The target was a DUF6884 domain-containing protein from Gammaproteobacteria.

Target sequence: MAASRITHLITSCTKGKHSQCGSMPELSIRSGQTPEEAMSSWAATIKRSQSASPVPALSLYAGNHWSTAKEILRTTENLELWVISAGLGFLNSRDLVDAYEATFHDLPFSHRQWWRELTNTFGKERTAKSIETLMAARPFDDYVIAASPVYIEATEDDILAGASKLNNHIAQLTVVTSGEYSGLLESYLIRSESRMMRQLSSNMVCLNIKLAQYIIGSRRYS

Starting minibinder: DDDDDEDDPSGGGRRLTRAARARDAKEAIQLFISLGDKEKSSSSLSQAALDRLFAKFKPQVDELVASPEADAEESAELEELLAQFEAI

This is the structural model for those sequences.
Amino acid sequence: MAASRITHLITSCTKGKHSQCGSMPELSIRSGQTPEEAMSSWAATIKRSQSASPVPALSLYAGNHWSTAKEILRTTENLELWVISAGLGFLNSRDLVDAYEATFHDLPFSHRQWWRELTNTFGKERTAKSIETLMAARPFDDYVIAASPVYIEATEDDILAGASKLNNHIAQLTVVTSGEYSGLLESYLIRSESRMMRQLSSNMVCLNIKLAQYIIGSRRYS
Amino acid sequence: DDDDDEDDPSGGGRRLTRAARARDAKEAIQLFISLGDKEKSSSSLSQAALDRLFAKFKPQVDELVASPEADAEESAELEELLAQFEAI
């Protein structure tokens, strides 16, 4: 009996979130704040907003993208689901969190720098601090990252650092994003295109995760 | 075999029958053959991407074909699809 390889599906959070009791902090960057100042303020807000009843990240998000991610988790053996969160950093689907609102869109500073702040600030509370940390800990597993170009761009350095830790990164890492992405992850890329919507029974919002579903499904029998 | 439609309480997923796995493999390979049509410029699949997908599909097809429960017609279809994919 061979040891089971784990497939790690890493995807973005969605705009829709299930309501929770209490306050729902929203990331707000004041004019002139440095990333470090913004993170200090945001971390304090998150701490003040902590509820007595945090929920698994799996339970936090809503919408068709997230429903597809949950379906992949339900139907695939030896799969772990992870979230690139613009507000909470790198989440395993089982990490206990509270509702929040944050986006990489419209940040007045580097998305890459913000991702570094997020993983440095919240990482000690997570199943894995960062994508790099996960890949270093699991260098023989398979990785599929499915997210829009802004999320891929924000995490690009983290992904590249992690890929360097993999046993055979070209075979183990696949990045699924739309055709507008251009950057250092080209070697891992499978591009989604609008012409695929009919073939995948998908809209543009779900295209990347639906394509990832087909890629992952071809592995769940080994 | 009868539990392929039931959720695994451990959250790790559920096993599918060989027939379902073969159907899923055919659909995935057919999809990516369609997406590899190079007559449409801006193809989503570079040669590197095609090579990675082949490396994922080949073991799946080999396992399905080698199964003692393998159906001969289905096995031939899977091998033909894999060959068509490789020829892209």

All structures here were computed, so every effect on binding is a prediction rather than a measurement.

The first step mutated the binder's aspartate 7 to glutamate, in strand 1, where it had grazed the target's Arg74. Predicted binding was essentially unchanged, and the starting design remained the running best. Glu7 found no lasting partner, suggesting that the length of this peripheral acid mattered little.

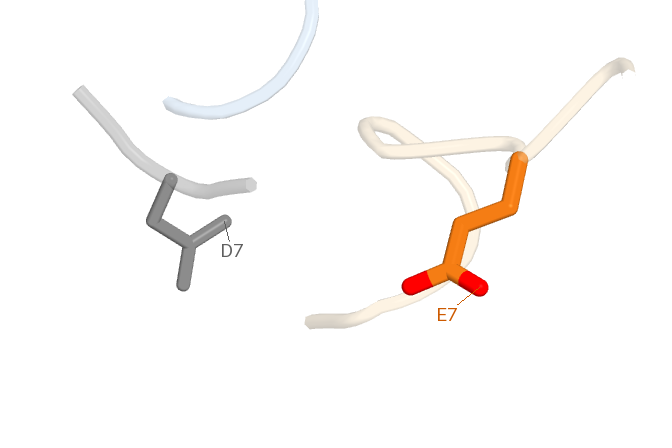
Aspartate 7 (gray) to glutamate (orange), with the old binder superposed on the new pose and no target residue (blue in other close-ups) near enough to draw. The close-ups each come from a single predicted structure, whose polar contacts are dashed; some don't hold up in repeat predictions, and the text doesn't count them.

In helix 1, the next step changed aspartate 24 to lysine, replacing a residue that only brushed the target's Tyr221. Predicted affinity was higher, and this became the running best. Lys24 just reached target Ser218, while binder Arg21 moved from target Tyr221 toward Ser218 and Arg220, and binder Leu16 met target Thr75. With no salt bridge from the lysine, the benefit may have been indirect.

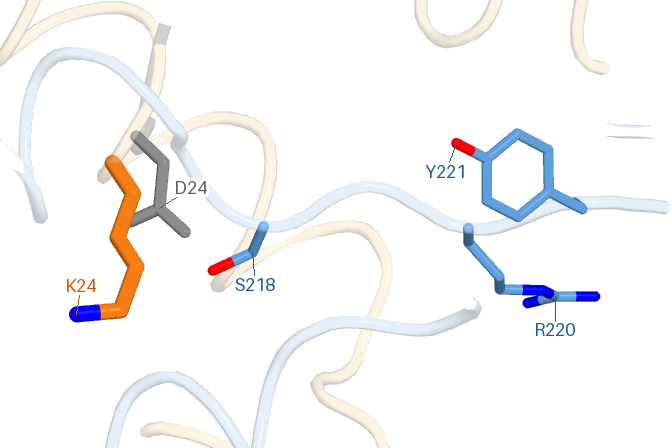
Aspartate 24 to lysine, with target Ser218, Arg220 and Tyr221.

Mutating arginine 21 to leucine removed a helix 1 side chain that lay against the target's Ser218 and Arg220. The predicted loss was large, and the mutation was dropped. The binder could no longer be placed reliably, so the arginine's reach or polarity probably outweighed any repulsion from target Arg220.

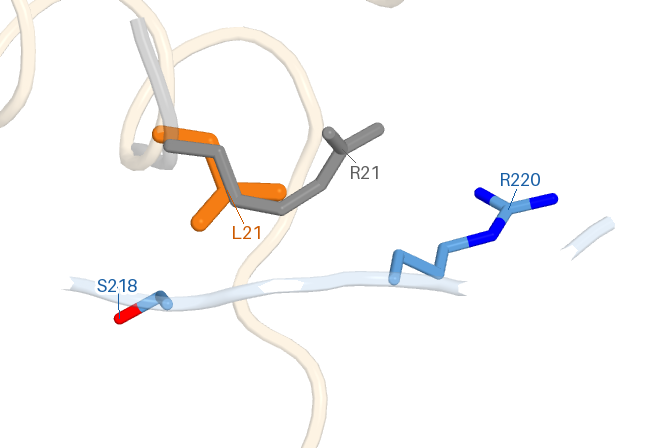
Arginine 21 to leucine, superposed on the earlier pose, with target Ser218 and Arg220.

Further along helix 1 came phenylalanine 32 to histidine, where the ring had rested on the target's Leu211 and Ile215. Predicted binding was far weaker, so phenylalanine stayed. No convincing complex emerged, presumably because a smaller, polar ring suited this aliphatic patch poorly.

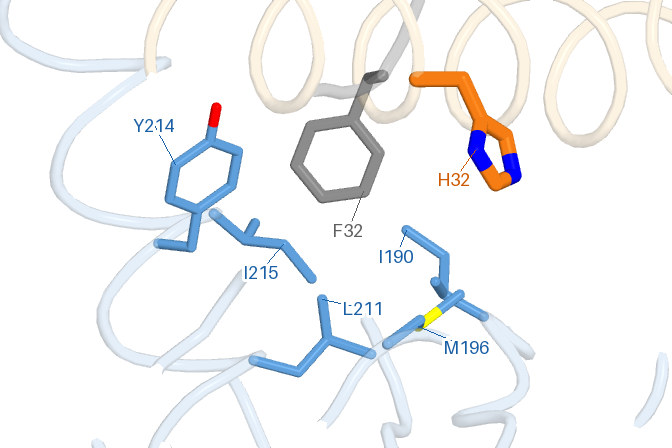
Phenylalanine 32 to histidine, with target Leu211, Tyr214 and Ile215 among the residues shown.

The following step took serine 42 to aspartate, at a loop position with no persistent target contact. This was predicted to be beneficial and was carried forward. Asp42 lightly touched target Glu193 and Arg195, and binder Ser43 gained a hydrogen bond to that glutamate. Attraction to the arginine was a plausible reason, despite the acid beside it.

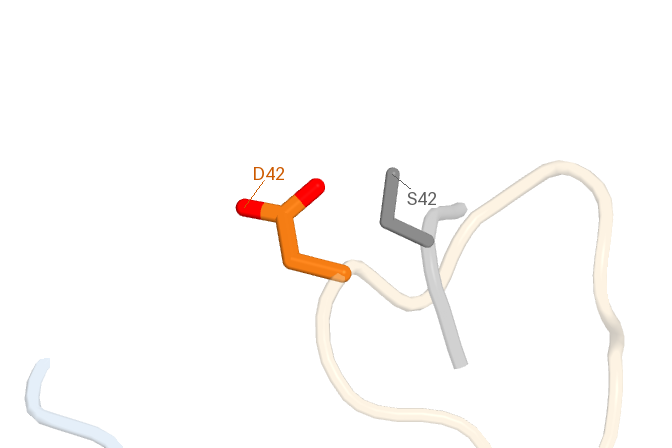
Serine 42 to aspartate, with no target residue near enough to draw.

In helix 2, phenylalanine 57 to valine replaced a ring that only skimmed the target's Tyr214. Predicted affinity was much lower, and the running best stood. The variant had no dependable binding mode. So slight a contact did not explain this, though the ring may have braced the binder's own core.

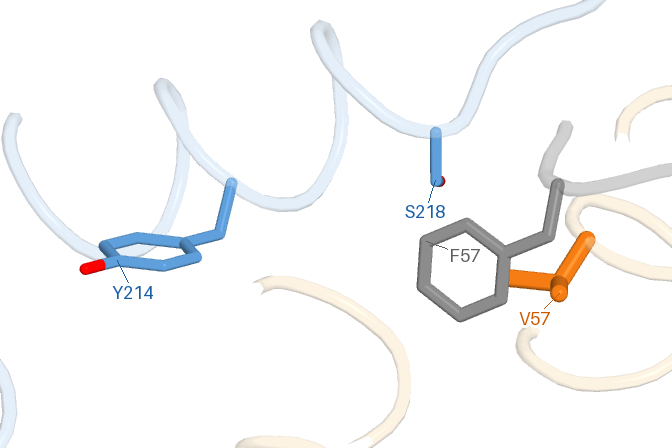
Phenylalanine 57 to valine, with target Tyr214 and Ser218.

Next came arginine 52 to methionine, also in helix 2. The arginine had hydrogen-bonded to the target's Thr174 and the backbone of Ile170, Leu173, Ser187 and Tyr188. Predicted binding was reduced, and the mutation was set aside. Met52 lay against target Tyr188, Leu189 and Ile190 in a shifted pose, but hydrophobic contact apparently could not replace those hydrogen bonds.

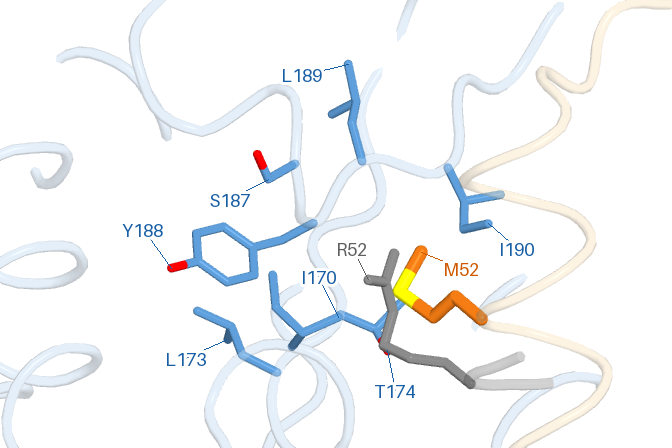
Arginine 52 to methionine, with target Ile170, Leu173, Thr174 and Ser187 through Ile190.

Back in the loop, aspartate 42 to glutamine altered the residue bordering the target's Glu193 and Arg195. The result was a predicted loss, so aspartate was retained. Glutamine made the same glancing contacts, but binder Ser43 lost its hydrogen bond to target Glu193. Polarity without negative charge seemed insufficient.

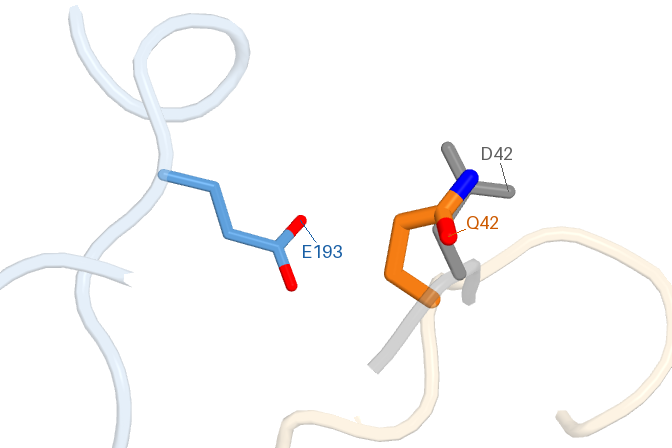
Aspartate 42 to glutamine, with target Glu193.

Phenylalanine 32 to tyrosine added a hydroxyl to the ring seated on the target's Leu211, Tyr214 and Ile215. It was predicted to be strongly deleterious and was discarded. As with histidine, no reliable pose was found, suggesting that this hydrophobic site did not tolerate a polar group on the ring.

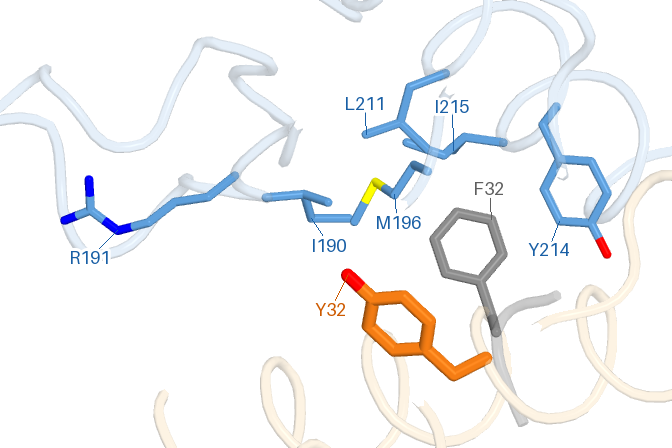
Phenylalanine 32 to tyrosine, with target residues including Met196, Leu211, Tyr214 and Ile215.

In strand 2, arginine 14 to tryptophan removed a positive charge sitting near the target's Arg74. Predicted binding was weaker, leaving the running best as it was. Trp14 spread across target Arg74, Thr75, Thr76 and Glu77. More contact and less repulsion might have been expected to help, so the contacts offered no explanation.

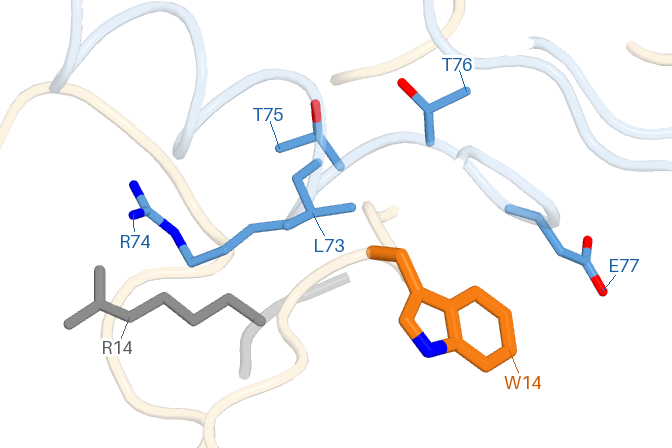
Arginine 14 to tryptophan, with the old binder superposed on the new pose beside target Leu73 through Glu77.

The next step changed leucine 31 to methionine, where helix 1 leaned on the target's Gln199, Leu200 and Tyr214. Predicted affinity was lower, and leucine stayed. Met31 still reached target Leu200 and Tyr214 but lost Gln199, and hydrogen bonds rearranged elsewhere. Branched leucine probably fitted this surface better than a flexible, unbranched chain.

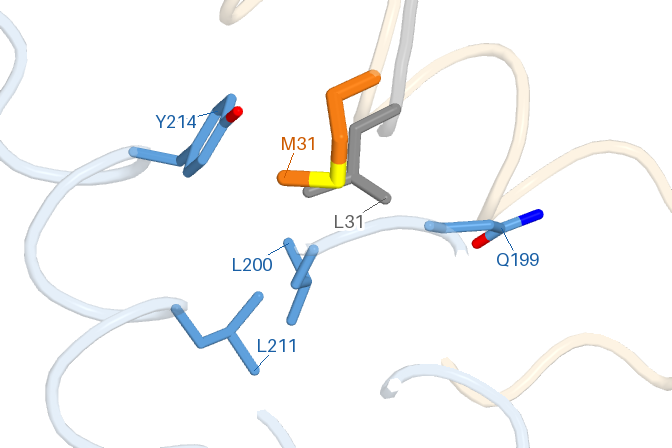
Leucine 31 to methionine, with target Gln199, Leu200, Leu211 and Tyr214.

Aspartate 42 to alanine shortened the loop side chain that brushed the target's Glu193 and Arg195. Predicted binding was reduced, and the mutation was not kept. Ala42 made no lasting target contact. Aspartate had now outranked serine, glutamine and alanine, which pointed to its charge as the useful feature.

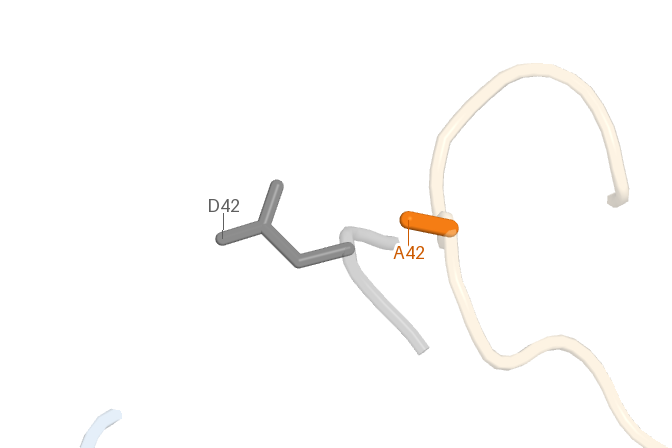
Aspartate 42 to alanine, with no target residue near enough to draw.

In strand 1, aspartate 5 to tryptophan replaced a residue salt-bridged to the target's Arg74. The predicted gain was large, making this the running best. Trp5 settled on target Thr75 and Glu77, and the pose shifted. Binder Arg15 now lay against target Arg220, while binder Leu16 traded target Thr75 for Glu77 and gained a backbone hydrogen bond with Arg220. The broad indole and the reseated strand 2 apparently outweighed the lost salt bridge.

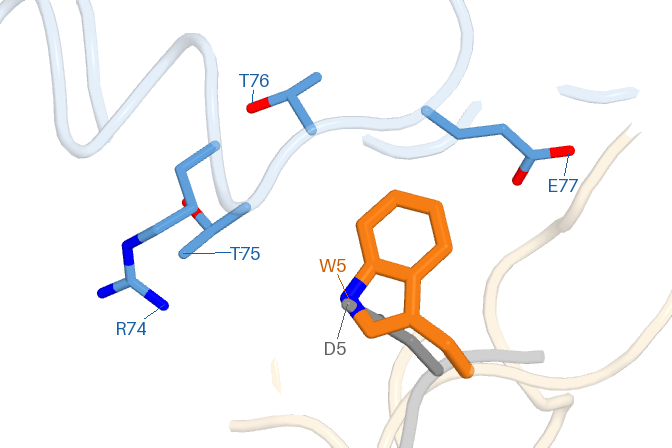
Aspartate 5 to tryptophan, with the old binder superposed on the new pose beside target Arg74 through Glu77.

Arginine 52 to lysine followed, at the helix 2 residue then hydrogen-bonded to the target's Thr174 and the backbone of Ile170, Leu173 and Ser187. The mutation was predicted to be neutral, and arginine remained. Lys52 kept the backbone bonds to target Ile170 and Leu173 and lay along Thr174, Tyr188 and Ile190. Taken with methionine, this suggested a need for a long, positively charged hydrogen-bond donor.

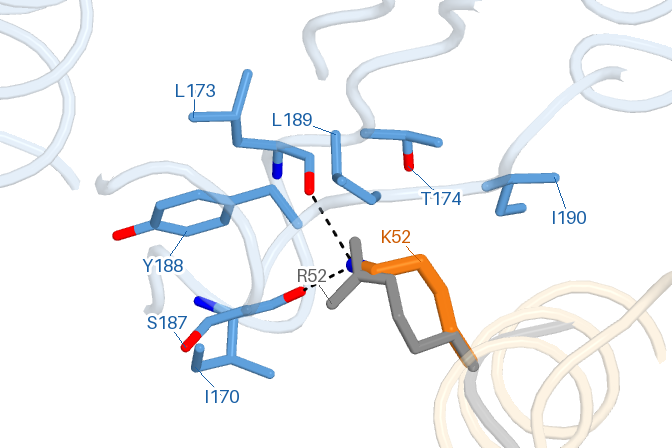
Arginine 52 to lysine, with target Ile170, Leu173, Thr174 and Ser187 through Ile190.

Mutating lysine 24 to aspartate restored the starting residue at a position that now grazed the target's Thr75 and Ser218. Predicted binding was much weaker, so lysine was kept. Asp24 still skimmed target Ser218, but binder Trp5 and Leu16 both lost contact with target Glu77. The residue's own contacts again explained little, though its charge may have influenced how the strands sat.

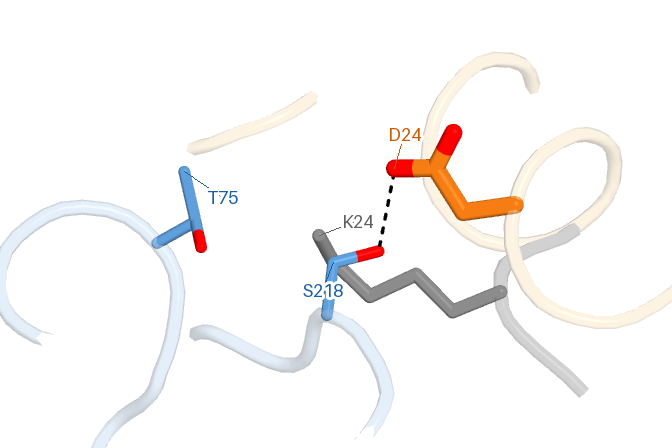
Lysine 24 to aspartate, with target Thr75 and Ser218.

In strand 2, arginine 15 to isoleucine replaced a side chain lying against the like-charged target Arg220. This was predicted to be deleterious and was not adopted. Ile15 still touched that arginine, but binder Leu16 lost its backbone hydrogen bond to it, and both Trp5 and Leu16 left target Glu77. The binder's arginine may have helped hold the strands in position.

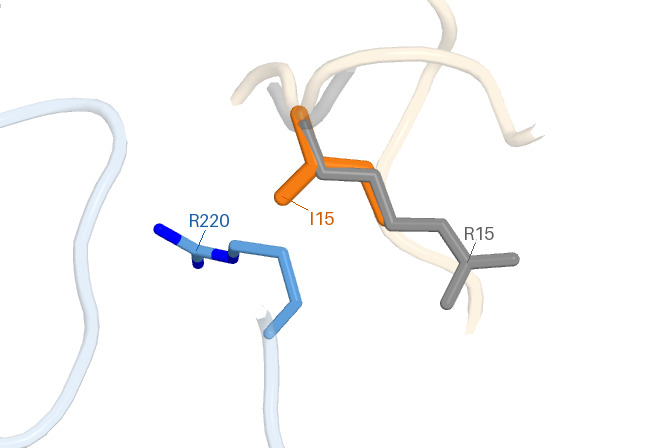
Arginine 15 to isoleucine, with the old binder superposed on the new pose beside target Arg220.

The best design overall combined aspartate 24 to lysine, serine 42 to aspartate and aspartate 5 to tryptophan. Its predicted affinity was far higher than the starting design's, and its interface was modeled with confidence.

Final sequence: DDDDWEDDPSGGGRRLTRAARARKAKEAIQLFISLGDKEKSDSSLSQAALDRLFAKFKPQVDELVASPEADAEESAELEELLAQFEAI

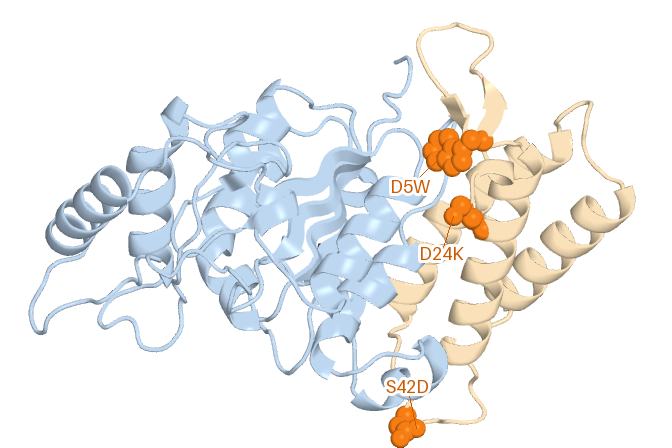
The final complex, with the target pale blue, the binder pale orange and side chains that differ from the start as orange spheres.

Against this target, the predictions favor a nonpolar anchor on helix 1, with binder Phe32 on target Leu211, Tyr214 and Ile215, and binder Leu31 on target Gln199, Leu200 and Tyr214. They also favor arginine or lysine at binder position 52 to bond with the target backbone at Ile170 and Leu173, tryptophan at 5 against target Thr75 and Glu77, and aspartate at 42 near target Arg195. The binder's Lys24 and Phe57 are preferred despite their faint contacts, as are its arginines at 14, 15 and 21 despite nearby positive charges. The predictions argue against polar rings at 32, methionine at 31 or 52, neutral residues at 42, aspartate at 24, valine at 57, and hydrophobic replacements for those arginines.